Researcher: The target is a bacterial DUF3617 domain-containing protein.

Target sequence: MHNYLYVALISLFISSAWAETPKDMPKRKSGLWDLSMKMDAGPAPMRMQQCVDEKSDDLMQQQGEKQTKANCSKNTFSKAGNRVTSESVCKIGETTATTKAVFSGDFSTAYRGEIHSSYSPPMHGMKESNQTIEAKWLGPCKTGQKPGDVMMPGMGTMNPAEMMKNLPKGVGGR

Starting binder: MTKREFARKVRDRLSRSPSEEAQVLKAILERTGSVEAAFVVLSPYYGDPPSMQEPKVIIERAKA

Modeller: All structures here, and all judgements of whether a swap strengthens, weakens or maintains binding, are computed rather than measured.

Researcher: The first round changes binder valine 24 to tyrosine and proline 50 to alanine. What happens?

Modeller: Val24 rests against target Met163, Met164 and Leu167, and Pro50 against target Gln67, Asn71, Cys72 and Cys90. Predicted affinity is lower, so the starting design stays. No reliable binding arrangement emerges. Tyrosine may be too bulky there, but neither swap is tested alone.

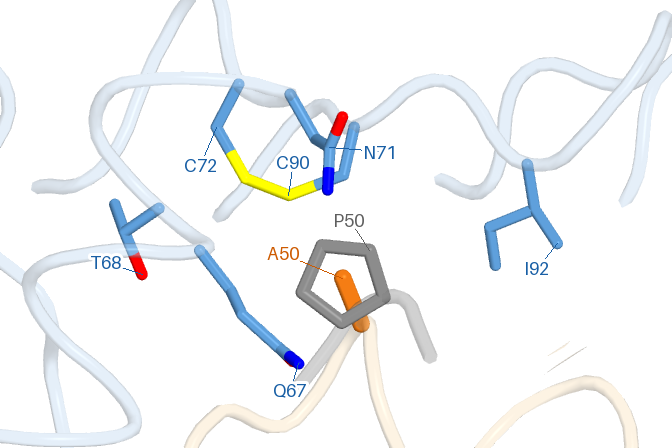
Binder proline 50 to alanine, with the old side chain gray, the new one orange, and target residues including Gln67, Cys72 and Cys90 blue. These views use one predicted model apiece and draw its polar contacts as dashes; the description keeps to bonds found in a majority of the models.

Researcher: What about arginine 61 to glutamate?

Modeller: Arg61 touches target His124 and Met126 and hydrogen-bonds to the histidine's backbone. Predicted affinity is much higher, making this the running best. Glu61 keeps only the His124 contact, while binder Lys56 gains a hydrogen bond to target Tyr119. Negative charge may suit this spot better, though the contacts hardly explain so large a gain.

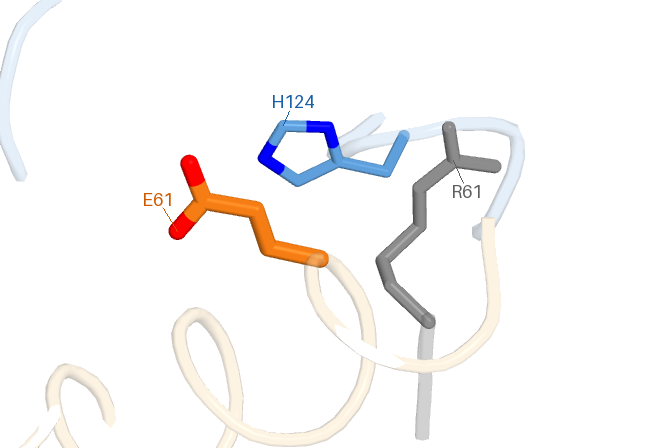
Arginine 61 to glutamate beside target His124, with the old binder overlaid on the new pose.

Researcher: And glutamine 53 to leucine?

Modeller: Gln53 meets target Ile92 and hydrogen-bonds to target Tyr119. The swap is predicted to be beneficial and is kept. Leu53 lies against target Ile92 and Ala97, suggesting that this nonpolar patch rewards hydrophobic packing more than a hydrogen bond.

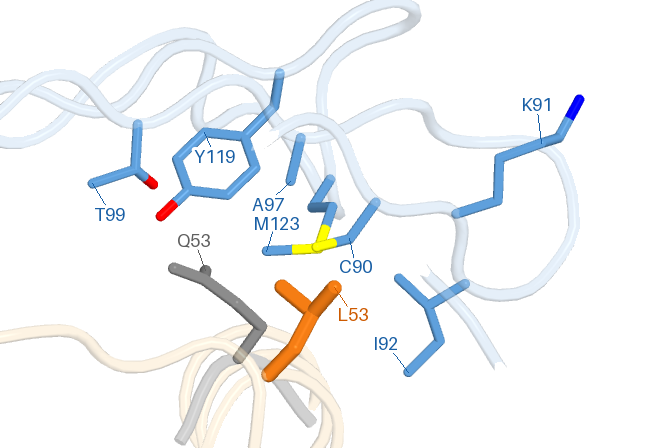
Glutamine 53 to leucine near target Ile92, Ala97 and Tyr119.

Researcher: How do proline 44 to alanine and glycine 47 to leucine fare together?

Modeller: Pro44 has no consistent partner, and Gly47 only grazes target Ile115, Gln131 and Ile133. The pair is predicted to be neutral and is dropped. Ala44 reaches target Met48, and Leu47 target Met25 and Phe103. However, the binder shifts and its Tyr45 loses target Pro26 and Arg28, perhaps cancelling those gains.

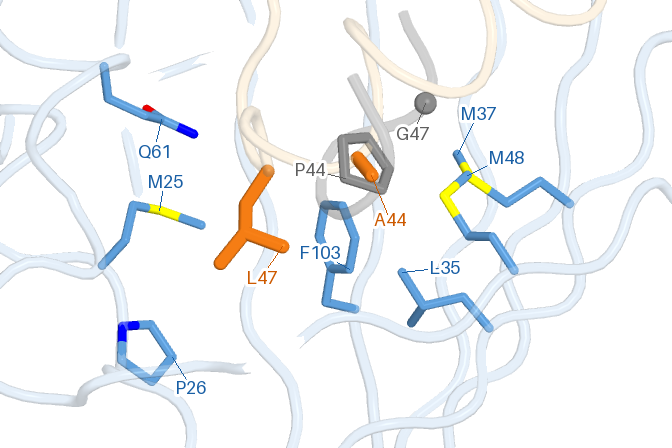
Glycine 47 to leucine and proline 44 to alanine near target Met25, Met48 and Phe103, with the old binder overlaid.

Researcher: Next are tyrosine 46 to tryptophan and proline 50 to glutamate.

Modeller: Tyr46, in a binder loop, brushes target Ile115 and Ile133, while Pro50 sits on target Cys72 and Cys90. Predicted affinity is much lower. Trp46 meets target Met164 and Glu50 hydrogen-bonds to target Ser88, but the binder moves, and its Tyr45 and Asp48 lose hydrogen bonds. Either the bulk or the charge could be responsible.

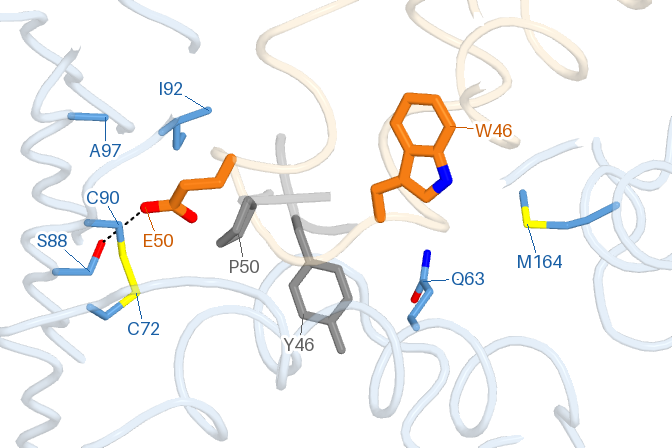
Proline 50 to glutamate and tyrosine 46 to tryptophan near target Ser88, Cys90 and Met164.

Researcher: What does glutamine 23 to glutamate do?

Modeller: Gln23, on the binder's second helix, touches target Val171. The swap is predicted to be strongly deleterious. Glu23 retains that contact, but others disappear, including binder Glu20 against target Met164. A charge may be unwelcome beside this hydrophobic surface and so near Glu20.

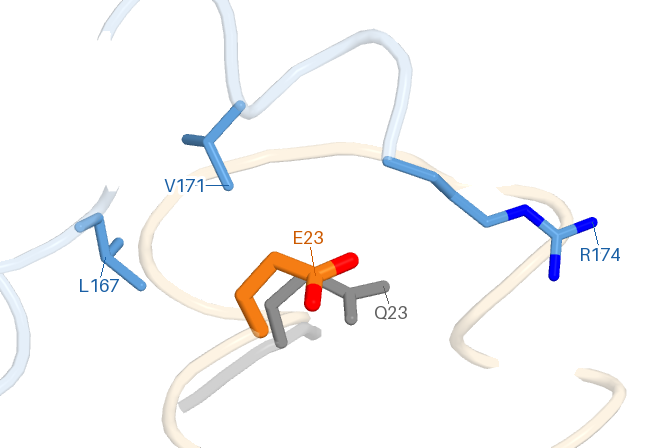
Glutamine 23 to glutamate near target Leu167, Val171 and Arg174.

Researcher: Suppose tyrosine 46 to tryptophan comes with glutamate 60 to aspartate?

Modeller: Tyr46 skims target Ile115 and Ile133, and Glu60 lies against target His124 and Met126. Predicted affinity is far lower. Trp46 contacts target Met60, Gln63 and Met164, while the shorter Asp60 scarcely reaches Met126. Both tryptophan designs lose the same hydrogen bonds from binder Tyr45 and Asp48, hinting that the larger ring disturbs its neighbours, though neither isolates it.

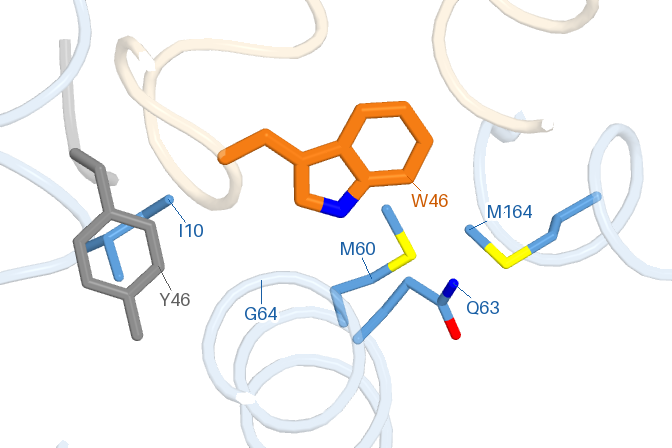
Tyrosine 46 to tryptophan near target Met60, Gln63 and Met164, with the old binder overlaid.

Researcher: And valine 40 to methionine with glutamate 60 to tryptophan?

Modeller: Val40, on the third helix, sits among target Met37, Met39, Met46 and Met48, and Glu60 meets target His124 and Met126. This pair is predicted to be highly deleterious. Both replacements touch more of the target, yet binder Glu36, Lys56 and Val57 lose contacts. The added bulk may hold neighbouring surfaces apart.

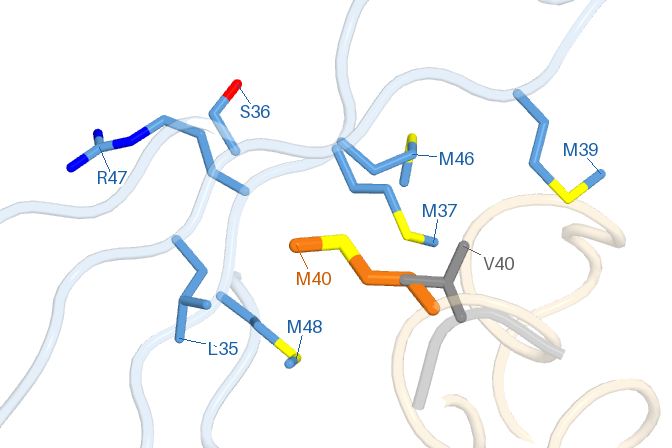
Valine 40 to methionine among target Met37, Met39, Met46 and Met48.

Researcher: What comes of glycine 47 to leucine with proline 50 to alanine?

Modeller: Gly47 is just within reach of target Ile115, Gln131 and Ile133, and Pro50 leans on target Cys72 and Cys90. Predicted affinity is higher, and both swaps join the running best. Leu47 nestles against target Pro26 and Phe107, Ala50 makes only glancing contacts, and binder Val24 and Ile28 gain target Pro160. Leucine plausibly fills a hydrophobic space, but its earlier pairing brings no gain, so the credit belongs to the combination.

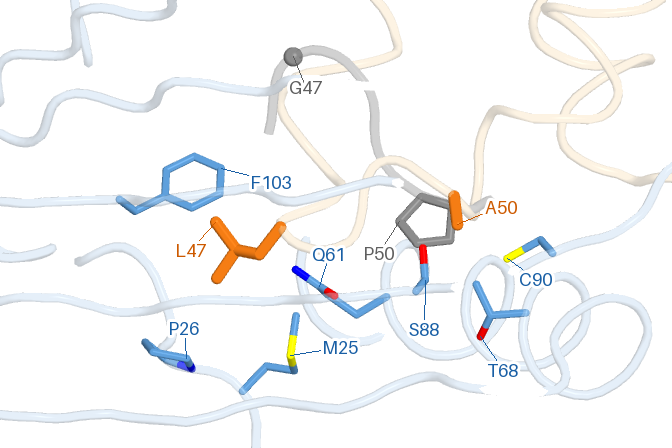
Glycine 47 to leucine and proline 50 to alanine near target Pro26, Cys90 and Phe103, with the old binder overlaid.

Researcher: What about proline 44 to alanine alone?

Modeller: Pro44 now contacts target Leu35, Met37, Met48 and Ile133. Predicted affinity is about the same, so proline stays. Ala44 keeps only Met48, suggesting that the ring's extra contacts add little.

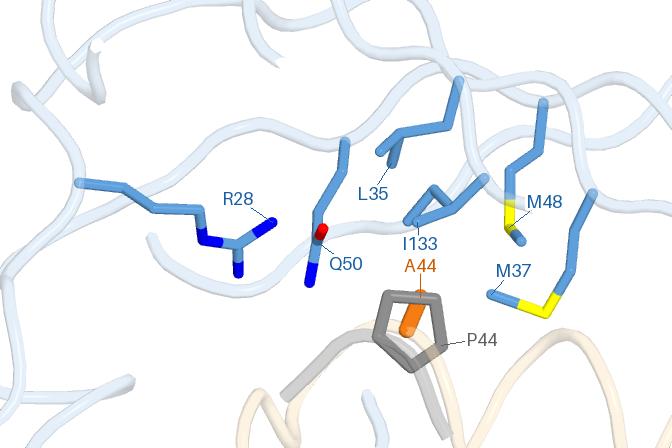
Proline 44 to alanine near target Leu35, Met37, Met48 and Ile133.

Researcher: And glutamate 20 to glutamine?

Modeller: Glu20 lies along target Met164, Leu167 and Val171. The swap is predicted to be neutral and is not kept. Gln20 preserves those contacts and adds target Gln63, so shape probably matters more than charge here.

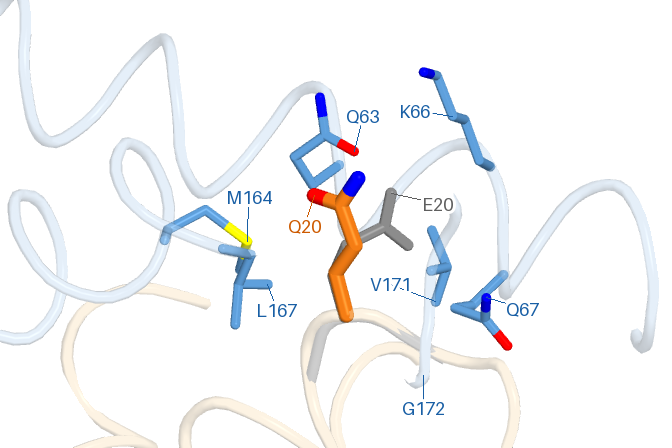
Glutamate 20 to glutamine near target Gln63, Met164, Leu167 and Val171.

Researcher: The next round pairs phenylalanine 39 to tyrosine with tyrosine 46 to glutamine.

Modeller: Phe39 touches target Met39, and Tyr46 now rests on target Met60 and Gly64. Predicted affinity is much lower, and the binder cannot be placed with confidence. Losing the loop's ring or putting a hydroxyl beside methionine could each contribute.

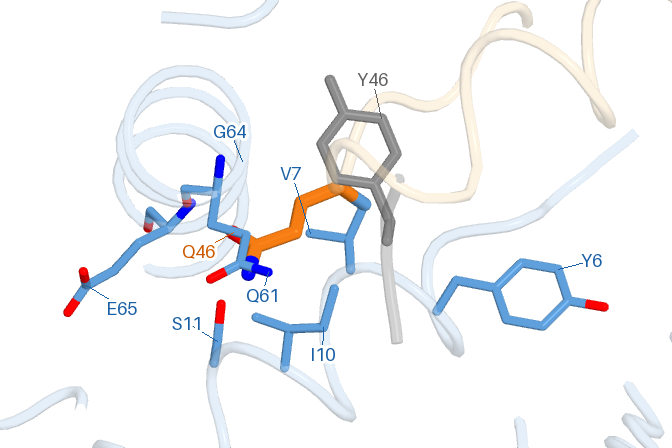
Tyrosine 46 to glutamine, shown with target Gln61, Gly64 and Glu65.

Researcher: How does tyrosine 46 to asparagine do by itself?

Modeller: It replaces the same ring on target Met60 and Gly64, and is predicted to be strongly deleterious. Again there is no dependable pose to inspect. Since every design replacing Tyr46 fares poorly, the site may need a ring of about tyrosine's size.

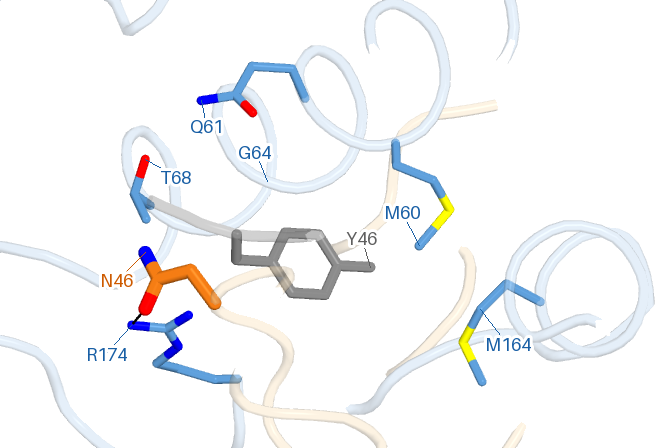
Tyrosine 46 to asparagine, shown with target Met60, Gln61 and Gly64.

Researcher: What about glutamine 23 to tyrosine and proline 49 to isoleucine?

Modeller: Gln23 meets target Leu167 and Val171. Pro49, early in the fourth helix, sits on target Thr99, Ala101 and Ile115. Together the swaps leave predicted affinity far lower. Tyr23 adds target Pro168, but Ile49 retains only Ile115, and binder Leu47 loses target Phe107. Proline's rigidity may help position the adjoining loop, although either swap could be at fault.

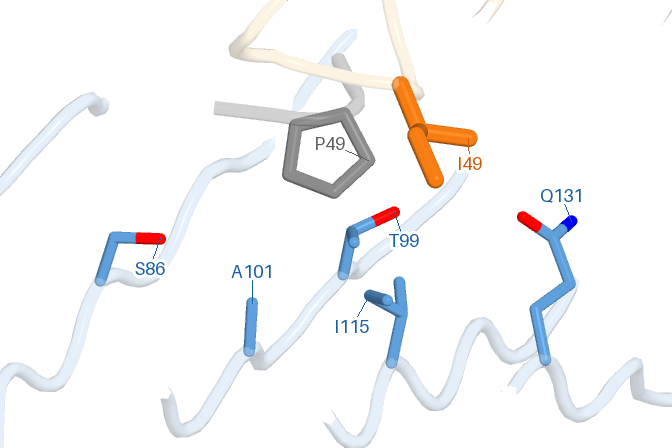
Proline 49 to isoleucine near target Thr99, Ala101 and Ile115.

Researcher: And glutamate 21 to aspartate with valine 41 to asparagine?

Modeller: Glu21 hydrogen-bonds to the backbone of target Gly64, and Val41 presses against target Val150, Met152 and Met158. The pair is predicted to be severely deleterious. Asp21 bonds to target Gln67 instead, while Asn41 keeps valine's neighbours. Burying a polar amide among them is a plausible cost, though it is not tested separately.

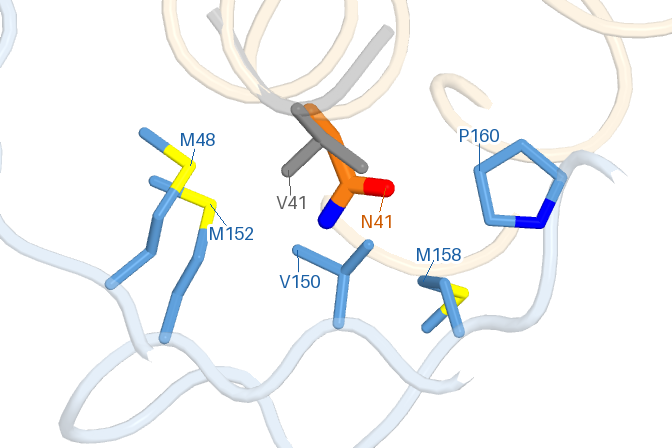
Valine 41 to asparagine near target Val150, Met152 and Met158.

Researcher: What follows from isoleucine 28 to threonine?

Modeller: Ile28 contacts target Pro160 and Met163. With threonine, predicted affinity is lower. Thr28 exchanges those partners for target Met158, and being smaller and more polar, it probably covers this hydrophobic patch less well.

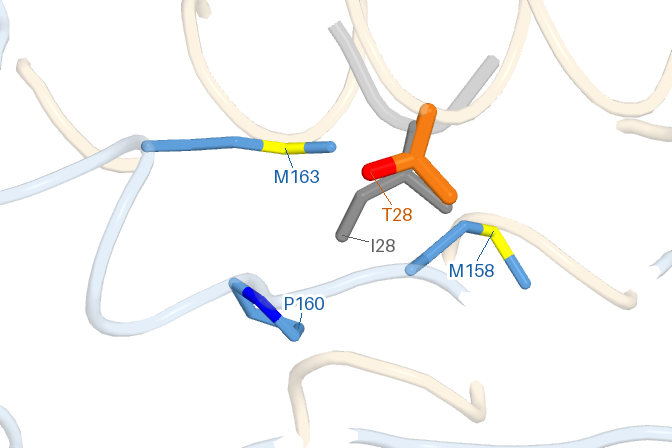
Isoleucine 28 to threonine near target Met158, Pro160 and Met163.

Researcher: And glutamate 21 to valine with valine 40 to alanine?

Modeller: Glu21 bonds to the target's Gly64 backbone, and Val40 touches target Met37, Met39, Met46 and Met48. The combination is predicted to be beneficial and is kept. Val21 rests on target Gln67, Ala40 retains Met37 and Met46, and binder Glu20 gains a salt bridge to target Lys66. The methionine cluster may prefer a small partner, consistent with the earlier enlargement at position 40, but both rounds include a second swap.

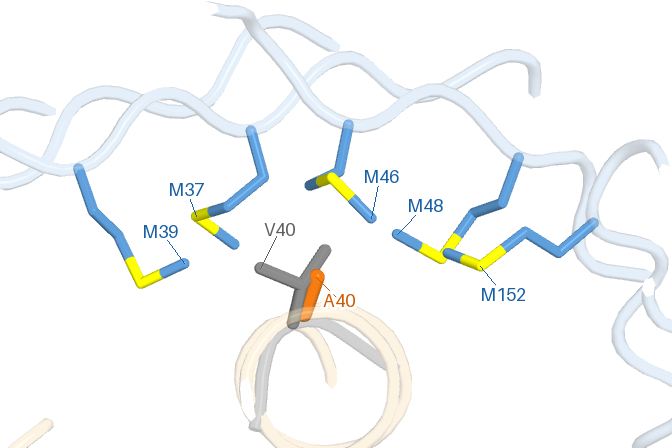
Valine 40 to alanine among target Met37, Met39, Met46 and Met48.

Researcher: Which design is best overall?

Modeller: This last one, whose predicted affinity is much higher than the starting binder's. It carries glutamate 21 to valine, valine 40 to alanine, glycine 47 to leucine, proline 50 to alanine, glutamine 53 to leucine and arginine 61 to glutamate.

Final binder: MTKREFARKVRDRLSRSPSEVAQVLKAILERTGSVEAAFAVLSPYYLDPASMLEPKVIIEEAKA

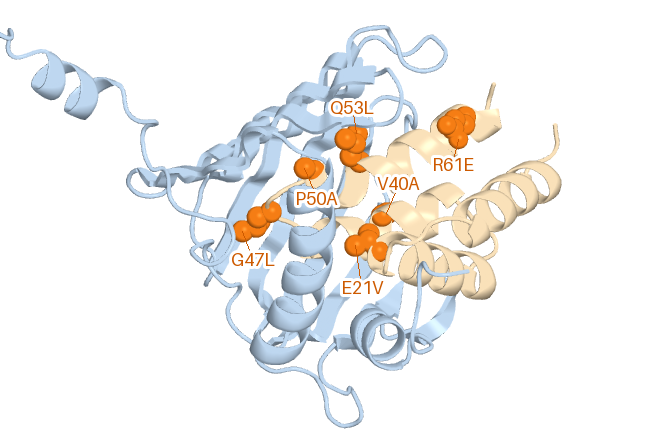
The final complex, with the target pale blue, the binder pale orange and side chains that differ from the start as orange spheres.

Researcher: So what does this target want from a binder?

Modeller: The predictions favor hydrophobic side chains sized to fit a methionine-rich surface. Single swaps support binder Leu53 against target Ile92 and Ala97, binder Ile28 against target Pro160 and Met163, and binder Tyr46 against target Met60 and Gly64. They also favor glutamate over arginine at binder position 61, beside target His124, and uncharged glutamine over glutamate at 23.

Paired swaps give less certain support to binder Leu47 against target Pro26 and Phe107, small residues at binder positions 40 and 50, valines at 21, 24 and 41, and proline at 49. Positions 20 and 44 tolerate the swaps tried.

The predictions argue against replacing Tyr46, putting polar side chains on the hydrophobic patches, and adding bulk where the surfaces already meet.